Substitutions in an antibody Fv directed at a phage head-tail joining protein

The target is the head-tail joining protein of an Escherichia phage: MADFDNLFDEAMSRADGAIRGVMGTEAKVMSGTLSGATLVGVFDDPENIGYAGAGIRVEGTSPTLFVKTSTVSQLQRMDTLTINGRQFWVDRVGPDDCGSCHIWLGNGTPPASSRRR

The starting Fv, numbered sequentially along each chain, is: VH: QVQLVQSGAEVKKPGASVKVSCKGSGYTFTNNLLHWVRQAPGQRLEWIGEIYPALRQTKYNQKFKGRVTLTVDISASTAYMELSSLRSEDTAVYYCARDDDDDSGGGFDIWGQGTLVTVSS VL: DVVMTQSPLSLPVTPGEPASISCRSSQSLSEEGITNVFNWYLQKPGQSPQLLIYGVSNRASGVPDRFSGSGSGTDFTLKISRVEAEDVGVYYCMQQLYKPRTFGQGTKVEIK

Every structure and binding outcome below is a prediction drawn from a computed model of the interface, not a measurement.

Round 1 evaluates heavy-chain Q57E/G105I with light-chain E32P. The predicted verdict is a gain. Heavy-chain E57 trades a hydrogen bond to target S31 for packing there and a bond to the target G32 backbone, while I105 makes no lasting contact. Light-chain P32 gives up salt bridges to target R20 and K68 but keeps a backbone hydrogen bond to target T71, and light-chain K99 gains a bond to the target T33 backbone. A better hold on this target loop may outweigh the lost charge pairs. This variant becomes the parent sequence.

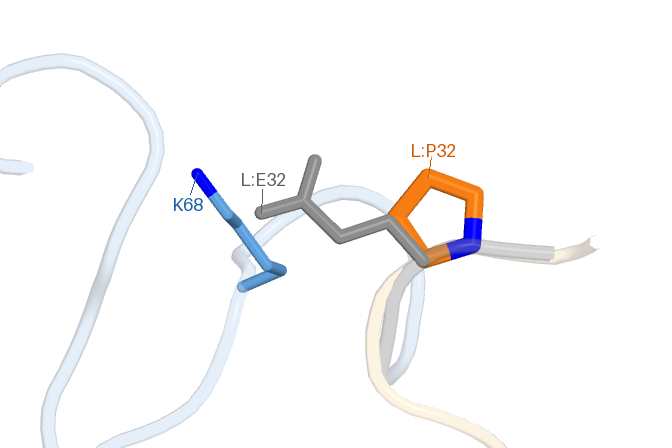
Light-chain E32P beside target K68, with the old binder laid onto the new pose, the old side chain gray, the new one orange and the target blue. Dashes in these pictures mark polar contacts in a single prediction; some don't hold up in repeat predictions, and the text doesn't count them.

Round 2 looks at heavy-chain L33M/D101S with light-chain K99Y. The prediction is greatly reduced binding. In the parent sequence, heavy-chain L33 and D101 rest against target M30 and K28, respectively, and light-chain K99 hydrogen-bonds to target T33 and S35. The variant cannot be placed reliably on the target, so its contacts offer no explanation. It is discarded.

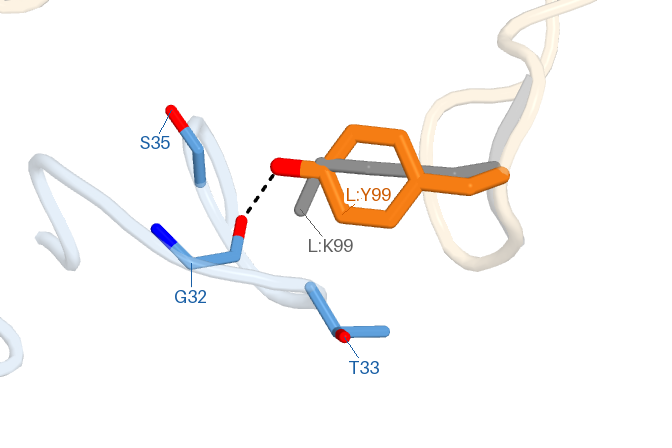
Light-chain K99Y with target G32, T33 and S35, the old binder laid onto the new pose.

Round 3 concerns heavy-chain L33S/E50S/K59Y with light-chain K99S: modelled binding worsens sharply. No dependable pose emerges here either. All four original residues meet one stretch of the target, at M30, G32, T33 and S35, and the short serines may fail to reach it. The parent sequence stands.

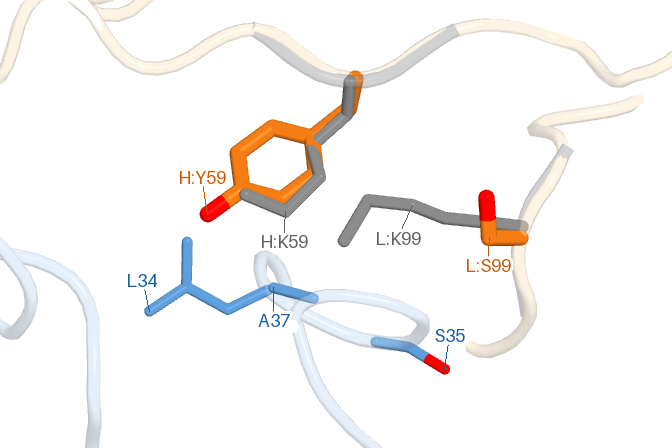
Heavy-chain K59Y and light-chain K99S with target L34, S35 and A37, the old binder laid onto the new pose.

In round 4, heavy-chain A54G/E57R with light-chain P32E greatly decreases predicted affinity. Heavy-chain G54 loses a faint contact with target Q87, and R57 exchanges the bond to target G32 for bonds to S31 and the M78 backbone. Light-chain E32 recovers both salt bridges but lacks the bond to target T71. Meanwhile, light-chain T35 stops packing against target E26, T38 and V40, and heavy-chain D103 approaches the like-charged target E26. Lost packing and repulsion may outweigh the new polar contacts, and nothing is kept.

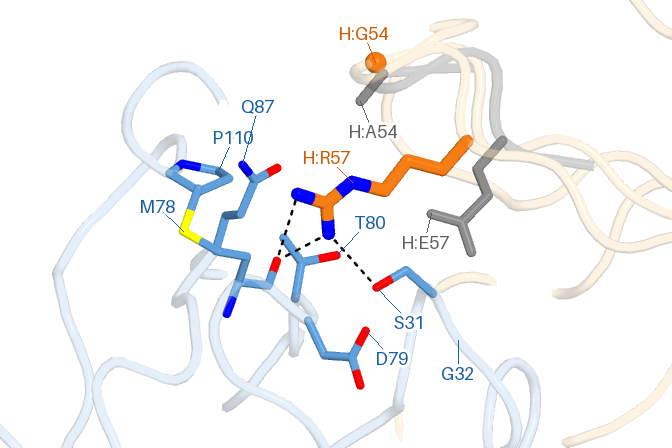
Heavy-chain E57R and A54G among target residues including S31, G32, M78 and Q87.

Round 5 evaluates heavy-chain A54Q/D103P with light-chain T35I. The computed verdict is a gain. Heavy-chain Q54 hydrogen-bonds to target Q87, which alanine only grazes. Heavy-chain P103, replacing an aspartate with no stable contact, lies against target E26, A27 and K28 and forms a backbone hydrogen bond to T38. Light-chain I35 preserves threonine's contacts with target E26, T38 and V40, and light-chain I34 now meets target L39. Uncharged, nonpolar side chains plausibly suit this strand surface, although no substitution is isolated. All three enter the parent sequence.

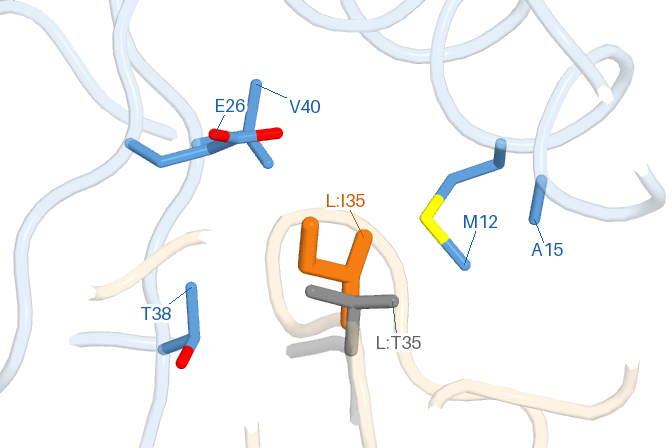
Light-chain T35I with target M12, A15, E26, T38 and V40.

Round 6 looks at heavy-chain Y52F/P103D with light-chain N58T. The prediction is little change in binding. Heavy-chain F52 still covers target M30 but lacks the hydroxyl that bonds to Q87, and light-chain T58 loses a hydrogen bond to target R20. Heavy-chain D103 forfeits the proline's contacts, while its neighbor D102 engages target N84 and G85, perhaps in compensation. The parent sequence is retained.

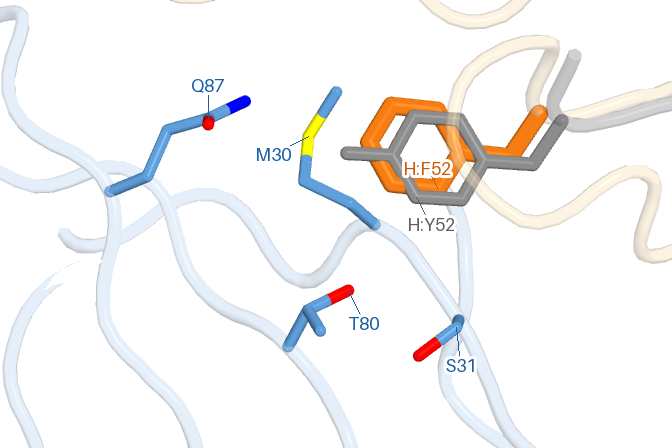
Heavy-chain Y52F with target M30, S31, T80 and Q87.

Round 7 concerns heavy-chain Q54L/D100I with light-chain E31K: modelled binding probably worsens. Heavy-chain L54 leaves target Q87 to rest on T109, while heavy-chain I100 keeps the bond to target K28 through its own backbone. Light-chain K31 bonds to target Q74, whereas glutamate only skims S70 and T71. Heavy-chain Y52 and P103 lose their bonds to target Q87 and T38, respectively, which may contribute. The variant is set aside.

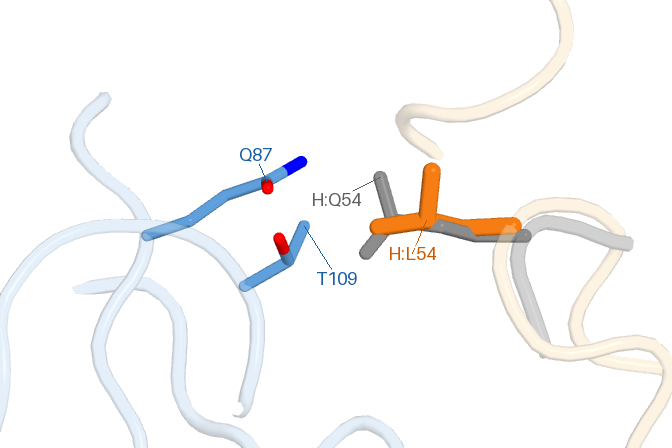
Heavy-chain Q54L with target Q87 and T109.

In round 8, heavy-chain E57Q/P103D with light-chain E31L greatly decreases predicted affinity. Heavy-chain Q57 bonds to target S31 instead of G32, heavy-chain Q54 releases target Q87, and light-chain position 31 stays peripheral. Heavy-chain D103 now presses against target E26. Repulsion between these acids could explain the contrast with round 6, where the same aspartate stays clear. None of the substitutions is kept.

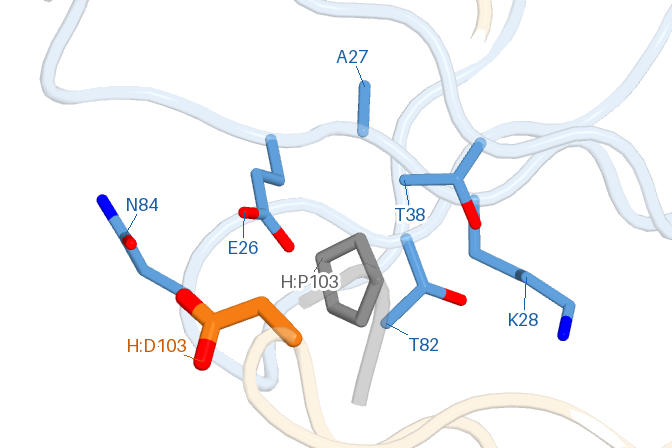
Heavy-chain P103D among target residues including E26, A27, K28 and T38.

Round 9 evaluates heavy-chain Q54A/E57Q/P103Y/I105G. The predicted verdict is a loss. In the heavy chain, A54 cannot bond to target Q87, Q57 again bonds to target S31 rather than G32, and position 105 remains marginal. Heavy-chain Y103 lies against target G85, abandoning the E26 to K28 strand. New contacts from heavy-chain D102 to target I83 and N84 apparently fail to compensate, and the parent sequence stands.

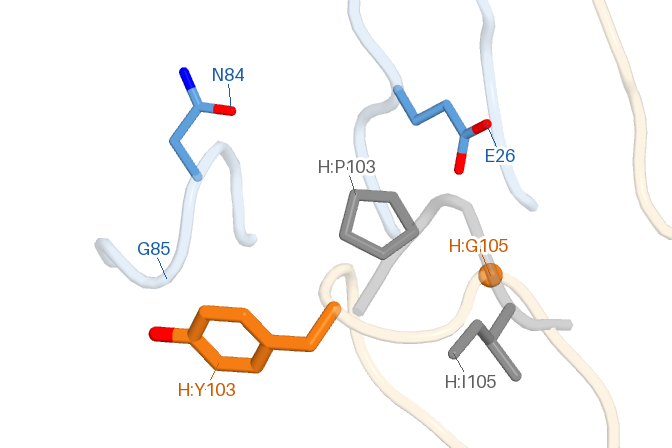
Heavy-chain P103Y/I105G with target E26, N84 and G85, the old binder laid onto the new pose.

Round 10 looks at heavy-chain Q54L with light-chain P32E/R101H. The prediction is essentially unchanged binding. Light-chain E32 restores the salt bridges to target R20 and K68, and heavy-chain E57 gains one to target R115. However, light-chain H101 loses arginine's bond to the target S35 backbone, and heavy-chain positions 52 and 54 both lose their bonds to target Q87. These effects may cancel, or the salt bridges may add little, as is common when water competes. The parent sequence is retained.

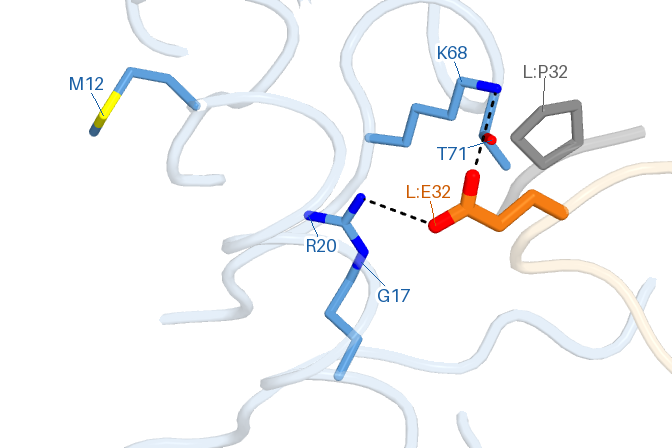
Light-chain P32E with target M12, G17, R20, K68 and T71.

Round 11 concerns heavy-chain Q54L/D101S with light-chain Q96D: modelled binding holds. Both hydrogen bonds to target Q87 disappear again, while heavy-chain L33 gains packing against target S35 and heavy-chain K59 bonds to the target G32 backbone. Heavy-chain position 101 only brushes the target before and after, and light-chain position 96 stays unengaged. The bonds to target Q87 thus appear replaceable. The variant is not adopted.

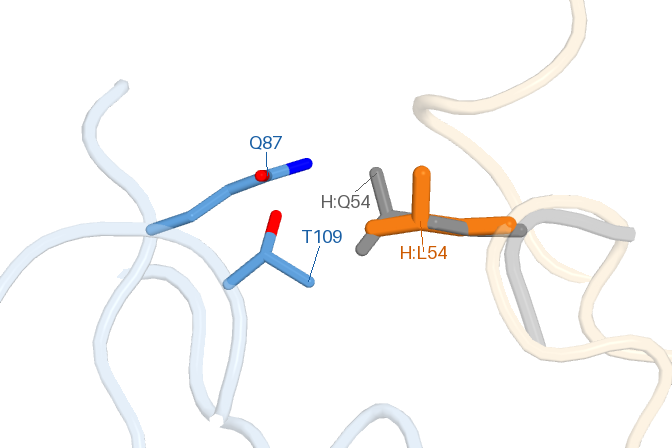
Heavy-chain Q54L beside target Q87 and T109.

In round 12, heavy-chain E57Q with light-chain S57D/K99R decreases predicted affinity. Heavy-chain Q57 retains only glancing contact with target S31 and G32, and light-chain position 57 remains unengaged. Light-chain R99 bonds to target G32, T33 and the S35 side chain but lacks lysine's bond to the S35 backbone. The altered hold on this loop is a plausible cause, and the variant is dropped.

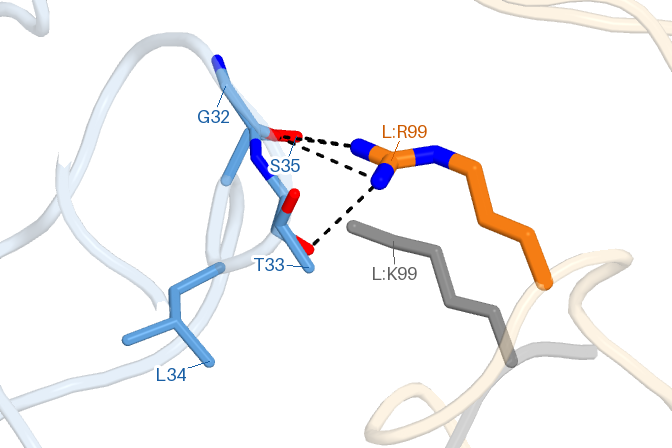
Light-chain K99R with target G32, T33, L34 and S35.

Round 13 evaluates heavy-chain K59S with light-chain E31H/G33I. The computed verdict is a slight loss. Light-chain I33 keeps glycine's backbone bond to target V40 and adds packing against L39, V67, K68 and T69, while light-chain H31 stays peripheral. The pose shifts, however, and heavy-chain E57 and S59 lose their hold around target S31 and G32. Added bulk at one edge may cost contact at the other. The parent sequence stands.

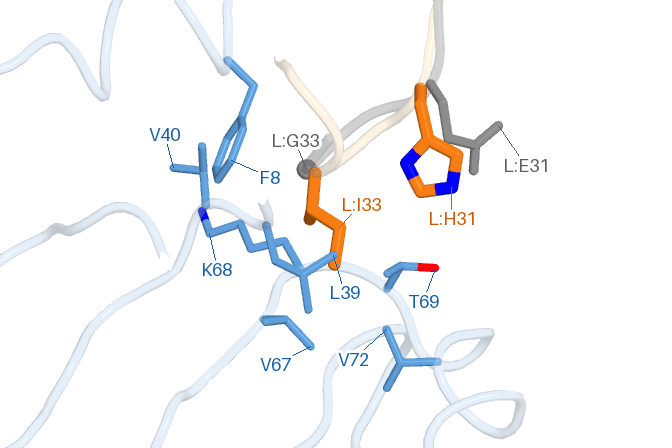
Light-chain G33I and E31H among target residues including F8, L39, V40, V67, K68 and T69.

Round 14 looks at heavy-chain N31D/N32A/R56G with light-chain S30L. The prediction is enhanced binding. Direct contacts explain little: heavy-chain positions 31 and 32 still only graze target M30, position 56 remains unengaged, and light-chain L30 just reaches target S13 and R14. The benefit may be indirect, since heavy-chain D101 settles against target M30 and T82 and light-chain Q96 bonds to the target G36 backbone, although heavy-chain P103 loses its bond to target T38. All four substitutions are kept.

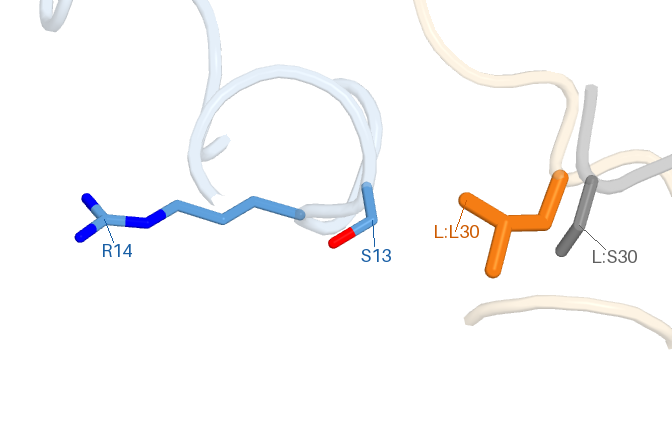
Light-chain S30L with target S13 and R14.

The best design carries heavy-chain N31D/N32A/A54Q/R56G/Q57E/D103P/G105I and light-chain S30L/E32P/T35I. Its interface is modelled with confidence, and it is predicted to bind far better than the starting Fv. Its sequence is: VH: QVQLVQSGAEVKKPGASVKVSCKGSGYTFTDALLHWVRQAPGQRLEWIGEIYPQLGETKYNQKFKGRVTLTVDISASTAYMELSSLRSEDTAVYYCARDDDDPSIGGFDIWGQGTLVTVSS VL: DVVMTQSPLSLPVTPGEPASISCRSSQSLLEPGIINVFNWYLQKPGQSPQLLIYGVSNRASGVPDRFSGSGSGTDFTLKISRVEAEDVGVYYCMQQLYKPRTFGQGTKVEIK

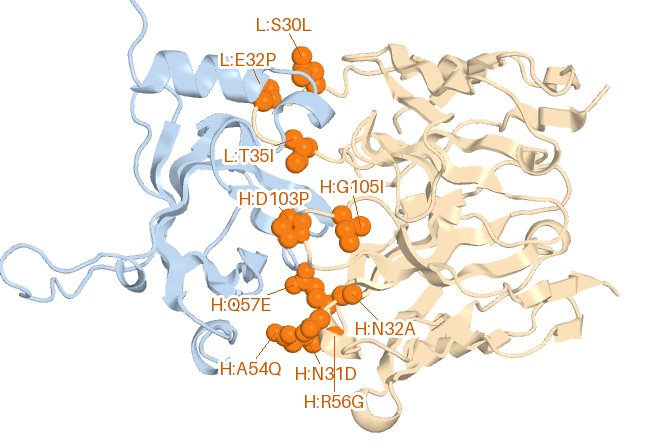
The final complex, with the target pale blue, the binder pale orange and side chains that differ from the start as orange spheres.

The predictions favor a binder that surrounds the target loop from M30 to S35. Heavy-chain L33 and an aromatic residue at position 52 cover target M30, while heavy-chain E50, E57 and K59 and light-chain K99 and R101 supply long polar side chains for hydrogen bonds, mostly to the target backbone. Every variant replacing heavy-chain E57 or light-chain K99 is predicted to bind worse, although each carries other substitutions too.

Along the target strands, the models favor heavy-chain D99 paired with target K28, a compact, uncharged proline at heavy-chain 103, and nonpolar light-chain I34 and I35 against target L39 and V40, supported by backbone bonds from light-chain G33 and I35. They disfavor an acid pressed against target E26 and, more tentatively, bulk at light-chain 33. Salt bridges to target R20 and K68 and hydrogen bonds to target Q87 appear optional, and not worth pursuing at the expense of the loop and strand contacts.